Biochemist: The target is AlpA, a putative DNA-binding transcriptional regulator from Micromonosporaceae: MAVKSGALLGAHEIRIRLGNVSRQRAYQLTSRDGFPKPVADLAQGQVWLAADVDAWLAVHRPAVPG

The starting binder is an antibody Fv, numbered sequentially along each chain: VH: QVQLQQSGPRLVRPSQTLSLTCAISGDSVTNSDIDWSWIRQSPSRGLEWLGRTWYFRSWFNDYAVSVKSRITVNPDTSRNQFTLQLNSVTPEDTALYYCAREKASDKNPKSWYFDYWGQGTLVTVSS VL: QSALTQPASVSGSPGQSITISCTGTSSDVGRGFGFNWYQQHPDKAPKVLLYEDSKRASGVSSRFSGSKSGNTASLTISGLQAEDQADYHCSSLTSKFLWVFGGGTKLTVL

Predicted starting complex, target first:
């Protein structure tokens, strides 16, 4: 699958990109050491590059479906 | 409904490893919206969260600073369980141990709490 | 790790209101997280009363209410009843997603 990135991800987009996780789960993941640093810290929240998040997801491959 | 059933030895000698198991029914240990925790209680320290395991594409752990050098919490997906291992125990590890399910509110995902608890296992660490 | 500070005991008479405080340091409470409250009767596991400072868990009486100011949470029980006699524990979540509990408060209904 080809992933086209150049997009910016805010708080809502991050949750969707991570697989529709809860806000608390998104906080847990985005706050963890090793998760990509945001490229901006705006008044309304942090912003990430989609490419950075996709690279992180590729390193954290899905486990065998259970 | 969801039930957490604990098992494991109730007497452990100093310097050995305390091991407890929590069997889950009515939910899956791989449920990606749930964290699986161990909490202990003693008269001197009250409730004390020890650590958790949780699943997102792979397994993650978080441990309380006070025990992180000695603790491991592992899932067992084939038996739908999770375990506590606490190494190098001393009498100060004597406590009532609980496993518990940690979940976010369905209507407001910003908050987590422990909604189901095991029955408790009193573990005595003594010669 | 530090524990949240709660009074060791409080008491009240049936029909009265009482308030239990729970205070943490800035490091005890993660940004955007709230306090939880658990009720524990003798020989039972704790049961959640309130989450996110003031939201009642399913089946919890409106006699239980909560609030927060700064790093201090308050649990208020109005119209005290004999069955309210129990231990009450507060908890918070640090910015590293580590749970911290208070030392617990024994409520006696006289």
């Amino acid at each position: 699958m080809a992933v086209k990135s150049g997009a910016l991800l805010g708080a809502h987009e991050i949750r969707i990109r991570l697989g529709n996780v809860s806000r608390q789960r998104a906080y847990q993941l985005t706050s963890r050491d090793g998760f990509p640093k945001p490229v901006a810290d705006l008044a309304q929240g942090q912003v990430w590059l989609a490419a950075d998040v996709d690279a992180w997801l590729a390193v954290h491959r899905p486990a065998v479906p259970g | 409904q969801v039930q957490l059933q604990q098992s494991g030895p109730r007497l452990v000698r100093p310097s050995q490893t305390l091991s407890l198991t929590c069997a889950i029914s009515g939910d899956s240990v791989t449920n990606s919206d749930i964290d699986w925790s161990w909490i202990r209680q003693s008269p001197s320290r009250g409730l004390e969260w020890l650590g958790r395991t949780w699943y997102f594409r792979s397994w993650f752990n978080d441990y309380a600073v006070s025990v992180k050098s000695r603790i491991t919490v592992n899932p067992d997906t084939s038996r739908n369980q999770f375990t506590l291992q606490l190494n190098s125990v001393t009498p100060e590890d004597t406590a009532l141990y609980y496993c518990a399910r940690e979940k976010a509110s369905d209507k407001n995902p910003k908050s987590w709490y422990f909604d189901y608890w095991g029955q408790g296992t009193l573990v005595t660490v003594s010669s | 790790q530090s524990a949240l500070t709660q009074p060791a005991s409080v008491s009240g008479s049936p029909g009265q209101s009482i308030t239990i405080s729970c205070t943490g340091t800035s490091s005890d409470v993660g940004r955007g997280f709230g306090f939880n409250w658990y009720q524990q009767h003798p020989d039972k596991a704790p049961k959640v009363l309130l989450y996110e400072d003031s939201k009642r868990a399913s089946g919890v009486s409106s006699r239980f209410s909560g609030s927060k100011s700064g790093n201090t949470a308050s649990l208020t029980i109005s119209g005290l009843q004999a069955e309210d006699q129990a231990d009450y524990h507060c908890s918070s979540l640090t910015s590293k997603f580590l749970w911290v509990f208070g030392g617990g408060t024994k409520l006696t209904v006289l």

Where do they meet?

Structural biologist: The structures and outcomes are all computed, with each effect drawn from comparing predicted interfaces rather than from measurement. Heavy-chain CDR-H1 meets target R25, while CDR-H2 covers a hydrophobic patch around target L18, V21, L29, W56 and L57. CDR-H3 lies against target R23 and Q24, and the light chain against target Y27. The starting design is the reference until a variant improves on it.

Biochemist: What do heavy-chain W54F and R57K do together?

Structural biologist: The modelled interface holds level. The smaller ring loses target L29, and lysine lacks arginine's hydrogen bonds to the backbone of target L57 and H60. Heavy-chain F60 gains contact with target W56, which may compensate.

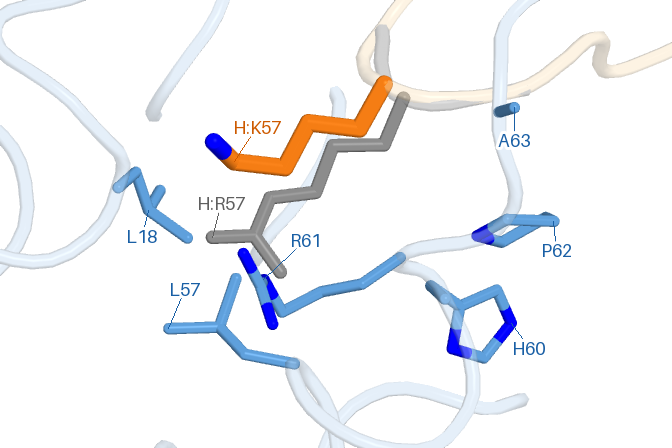
Heavy-chain R57K near target L57 and H60, with the old side chain gray, the new one orange and target residues blue. These views use one predicted model apiece and draw its polar contacts as dashes; the text counts only contacts that most of the models share.

Biochemist: And heavy-chain D33W?

Structural biologist: This variant is less likely to bind, by the model. Aspartate only grazes target R25, and the tryptophan cannot be placed reliably. Its bulk may be the problem, but that is a guess.

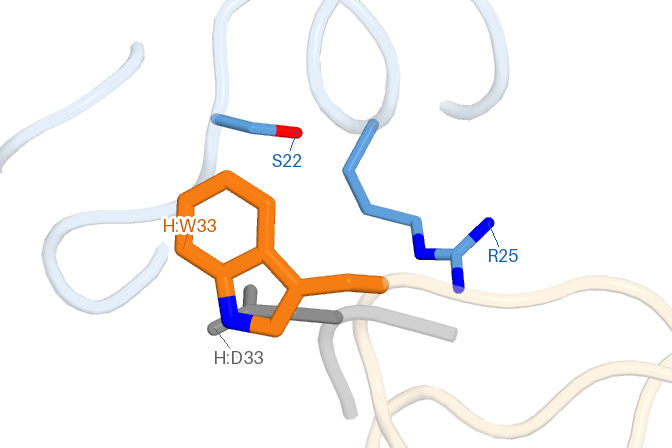
Heavy-chain D33W beside target S22 and R25.

Biochemist: What about heavy-chain W54F, Y55F and R57K?

Structural biologist: The prediction is essentially unchanged. Heavy-chain F54 loses target L29 and R32, the hydrogen bonds at position 57 disappear, and heavy-chain F60 again picks up target W56. Heavy-chain Y55 has little contact, so its hydroxyl seems dispensable here.

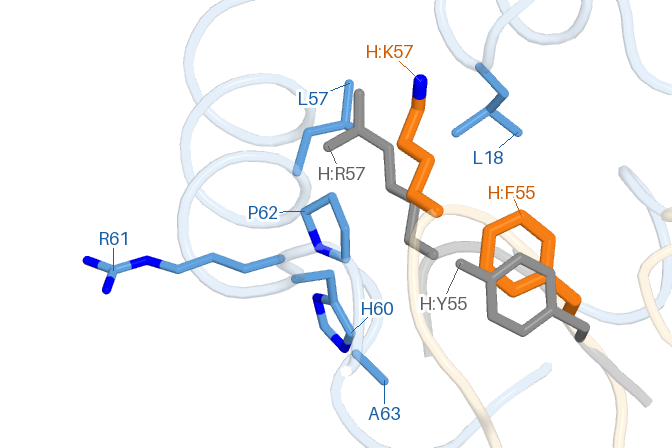
Heavy-chain R57K and Y55F with target L57, H60 and A63.

Biochemist: How does light-chain F33M fare?

Structural biologist: It is about as likely to bind as the reference, by the model. Phenylalanine rests against target Y27, but methionine's position is uncertain, so I cannot say whether it replaces that contact.

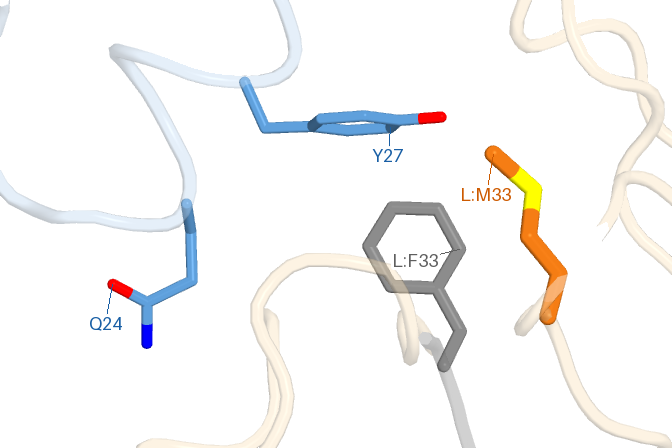
Light-chain F33M near target Q24 and Y27.

Biochemist: What happens with heavy-chain D35K?

Structural biologist: The modelled interface deteriorates. Aspartate forms a salt bridge with target R25 and a hydrogen bond to target Q28. Lysine has no dependable placement, but reversing the charge beside an arginine probably turns attraction into repulsion.

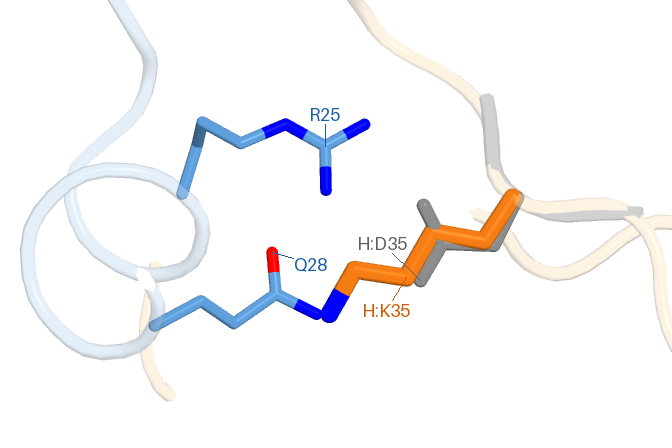
Heavy-chain D35K laid onto the reference's pose, with target R25 and Q28.

Biochemist: And heavy-chain D33N with F60Q?

Structural biologist: The modelled interface improves, making this the reference. Heavy-chain N33 brushes target S22 as well as R25, while heavy-chain Q60 gives up phenylalanine's faint contacts with target R32 and H60. Heavy-chain D35 loses its bond to target Q28, and heavy-chain R52 approaches the similarly charged target R32. These contacts do not explain the gain, and neither mutation can take sole credit.

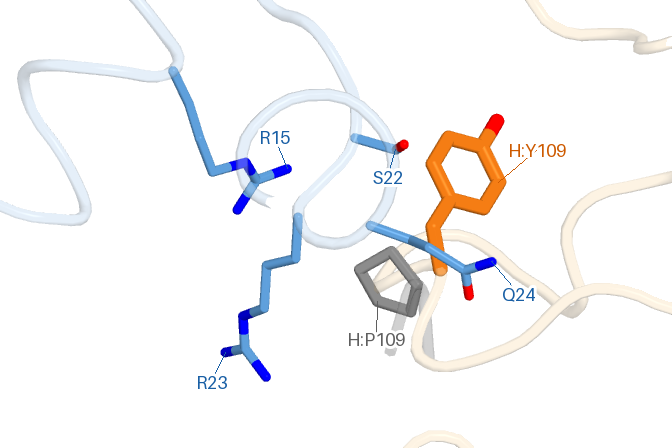
Heavy-chain P109Y near target R23 and Q24.

Biochemist: For comparison, how does heavy-chain P109Y fare on the starting design, before those two mutations enter?

Structural biologist: It leaves the modelled interface about the same and is not carried forward. Proline sits against target R23, whereas tyrosine only skims it, so that contact seems to contribute little in the starting design. The reference remains the variant with heavy-chain D33N and F60Q.

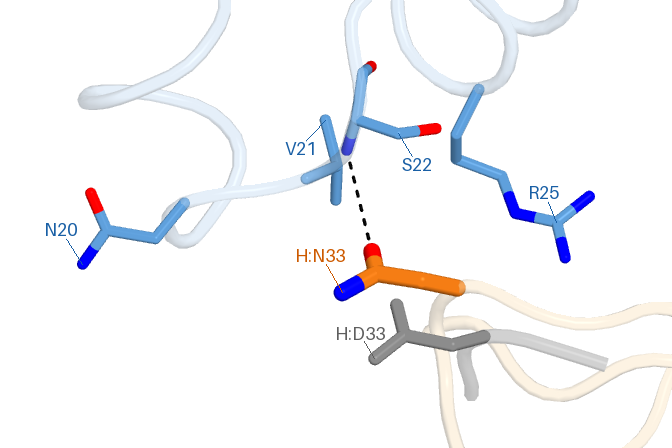
Heavy-chain D33N beside target S22 and R25.

Biochemist: What does heavy-chain S58F do to that reference?

Structural biologist: By the model, binding becomes more likely, and the mutation is carried forward. Serine contacts target A63, while phenylalanine lies across target H60, R61 and P62. A broad ring plausibly covers this loop better than a small polar group.

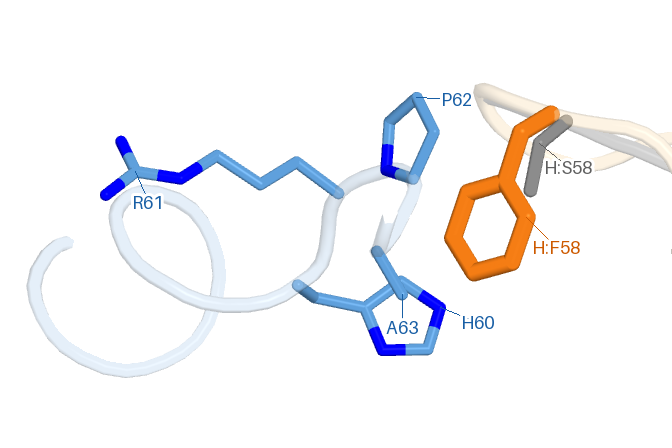
Heavy-chain S58F with target H60, R61, P62 and A63.

Biochemist: How about heavy-chain W54F with light-chain F33H?

Structural biologist: There is no appreciable predicted change, so the reference stays. Heavy-chain F54 keeps tryptophan's partners, and histidine adds a hydrogen bond to target Y27. Heavy-chain D35 bonds to target Q28 again, and heavy-chain Q60 and N61 bond to target R32, which light-chain F97 leaves. Extra hydrogen bonds do not guarantee a gain.

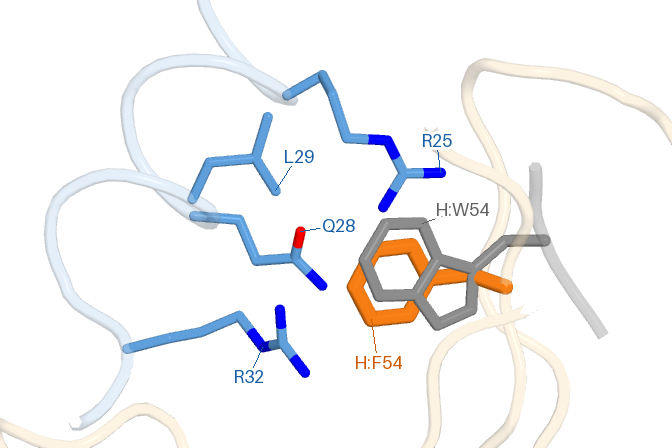
Heavy-chain W54F among target R25, Q28, L29 and R32.

Biochemist: And heavy-chain R57K with P109E?

Structural biologist: That variant is far less likely to bind, by the model. In the reference, arginine contacts target L57 and bonds to its backbone, while proline meets target R23, Q24 and Y27. Neither replacement can be located with confidence, so the cause is unresolved.

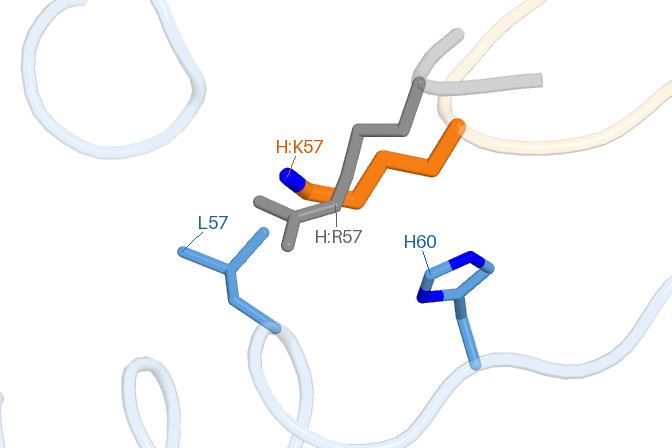
Heavy-chain R57K beside target L57 and H60.

Biochemist: What comes of heavy-chain F58W and N108Y?

Structural biologist: The modelled interface deteriorates. Tryptophan covers the same target loop residues as phenylalanine, and tyrosine grazes target Q24 where asparagine grazes both R23 and Q24. Such similar contacts offer no clear explanation.

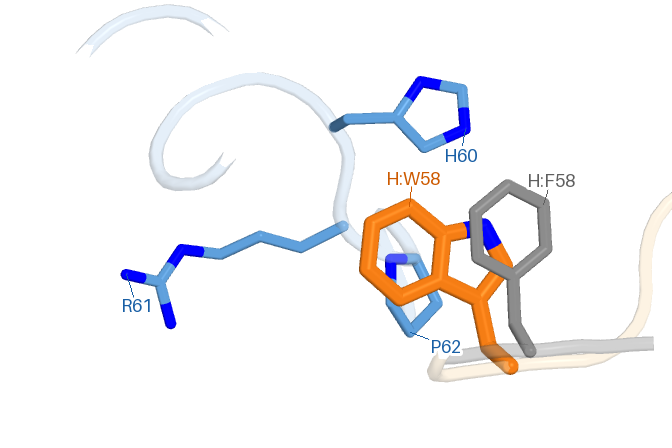
Heavy-chain F58W with target H60, R61 and P62.

Biochemist: What about heavy-chain W54F and F56Y with light-chain F33H?

Structural biologist: The modelled interface improves, and all three enter the reference. Tyrosine keeps most of phenylalanine's hydrophobic contacts and adds a hydrogen bond to the backbone of target L18. The bonds seen with the other two mutations return, including light-chain H33 to target Y27. Since that pair alone is neutral, heavy-chain F56Y appears decisive in this combination, probably because its hydroxyl anchors the ring.

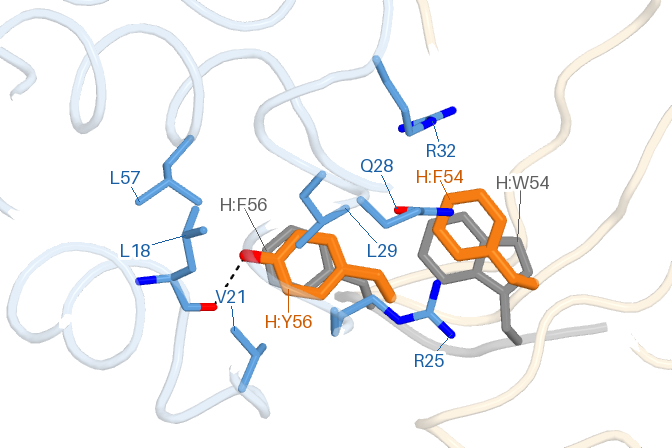
Heavy-chain F56Y and W54F with target L18, V21, R25 and L29.

Biochemist: How does heavy-chain Q60F compare?

Structural biologist: Binding is much less likely, by the model. Glutamine hydrogen-bonds to target R32 and H60, and phenylalanine trades those bonds for packing against target L29, R32, W56 and H60. Meanwhile heavy-chain F54 loses target L29, and heavy-chain F58 loses target R61 and P62. In this setting, another ring may crowd its neighbours.

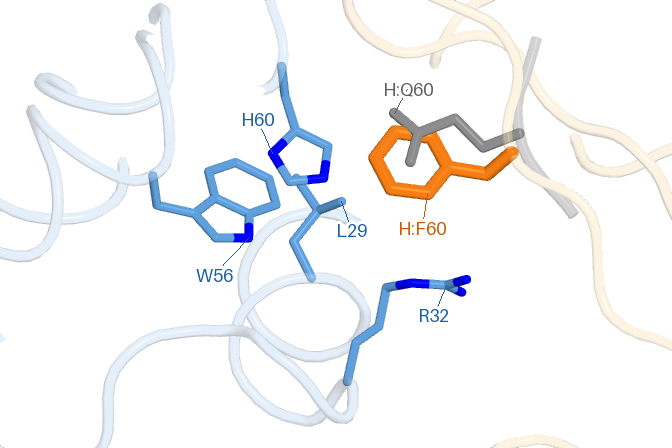
Heavy-chain Q60F among target L29, R32, W56 and H60.

Biochemist: And heavy-chain P109Q with light-chain S95R?

Structural biologist: The modelled interface deteriorates sharply. Glutamine keeps target R23 but loses Q24, while arginine, like serine, hardly reaches target S31. Heavy-chain N33 and I34 also lose hydrogen bonds to target S22 and R25, respectively. That suggests a wider shift, which either mutation could cause.

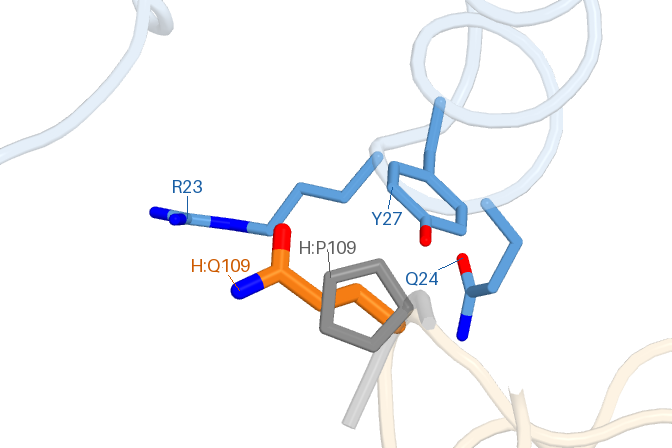
Heavy-chain P109Q near target R23, Q24 and Y27.

Biochemist: What happens with heavy-chain F58T and P109E plus light-chain K96E?

Structural biologist: By the model, this variant is far less likely to bind. Heavy-chain E109 gains a salt bridge with target R23, but threonine surrenders the ring's packing on the target loop, and light-chain E96 loses lysine's salt bridge with target D33. The losses presumably outweigh the new pairing, though their shares cannot be separated.

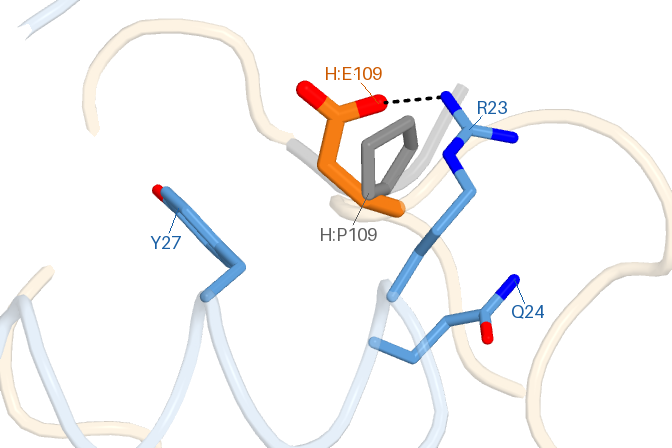
Heavy-chain P109E beside target R23, Q24 and Y27.

Biochemist: How about heavy-chain R52S with F58W?

Structural biologist: A large deterioration follows in the modelled interface. Serine loses arginine's marginal contact with target Q28, and tryptophan keeps target H60 and R61 but misses P62. These small changes do not account for so large an effect.

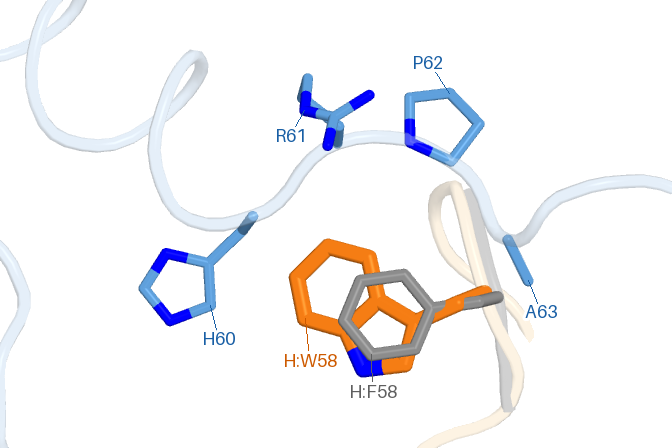
Heavy-chain F58W near target H60, R61, P62 and A63.

Biochemist: And light-chain K96N?

Structural biologist: It makes binding less likely, by the model. Short, neutral asparagine cannot keep lysine's salt bridge with target D33, and heavy-chain Q60 and N61 lose their bonds to target R32. Together with the glutamate variant, this suggests that positive charge is useful here.

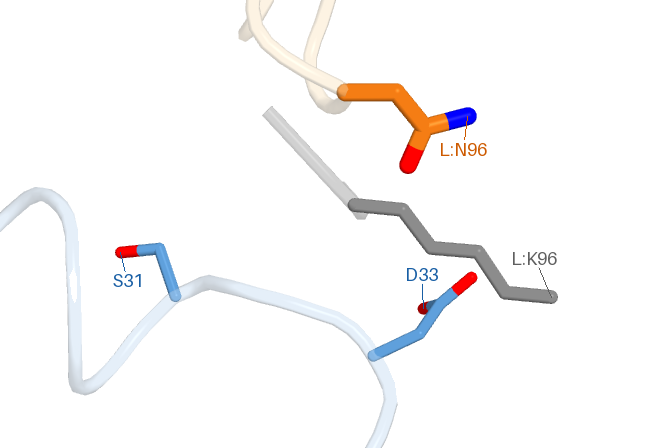
Light-chain K96N with target S31 and D33.

Biochemist: Which design comes out best overall?

Structural biologist: The one carrying heavy-chain D33N, W54F, F56Y, S58F and F60Q with light-chain F33H: VH: QVQLQQSGPRLVRPSQTLSLTCAISGDSVTNSNIDWSWIRQSPSRGLEWLGRTFYYRFWQNDYAVSVKSRITVNPDTSRNQFTLQLNSVTPEDTALYYCAREKASDKNPKSWYFDYWGQGTLVTVSS VL: QSALTQPASVSGSPGQSITISCTGTSSDVGRGHGFNWYQQHPDKAPKVLLYEDSKRASGVSSRFSGSKSGNTASLTISGLQAEDQADYHCSSLTSKFLWVFGGGTKLTVL

It is far more likely to bind than the start, by the model, although confidence in its predicted interface is moderate.

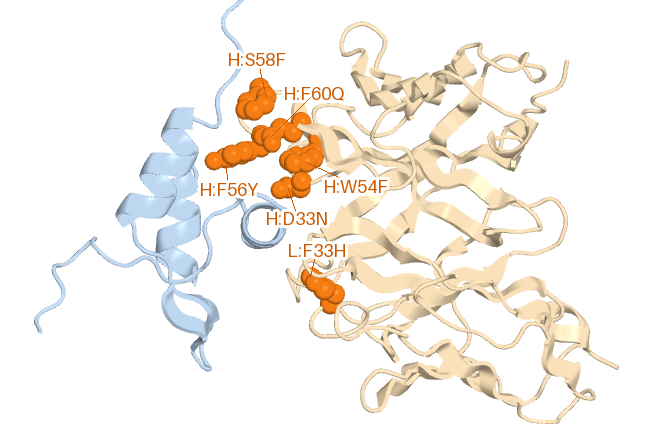
The final complex, with the target pale blue, the binder pale orange and side chains that differ from the start as orange spheres.

Biochemist: So what does this target want from a binder?

Structural biologist: The predictions favor an aromatic core in CDR-H2. That means heavy-chain Y56 on the hydrophobic patch, bonding to the backbone of target L18, and heavy-chain F58 across target H60 to P62, with phenylalanine or tryptophan tolerated at heavy-chain position 54. Light-chain H33 and F97 supply rings against target Y27.

Around that core, they favor matched polar partners: heavy-chain D35 for target R25, heavy-chain Q60 and D62 for target R32, and light-chain K96 for target D33.

They disfavor lysine at heavy-chain position 35, tryptophan at 33, phenylalanine at 60 once the other rings are in place, and loss of the charge on light-chain K96. Tryptophan or threonine at heavy-chain position 58 and glutamine or glutamate at 109 also merit caution, though that evidence comes only from combined mutations.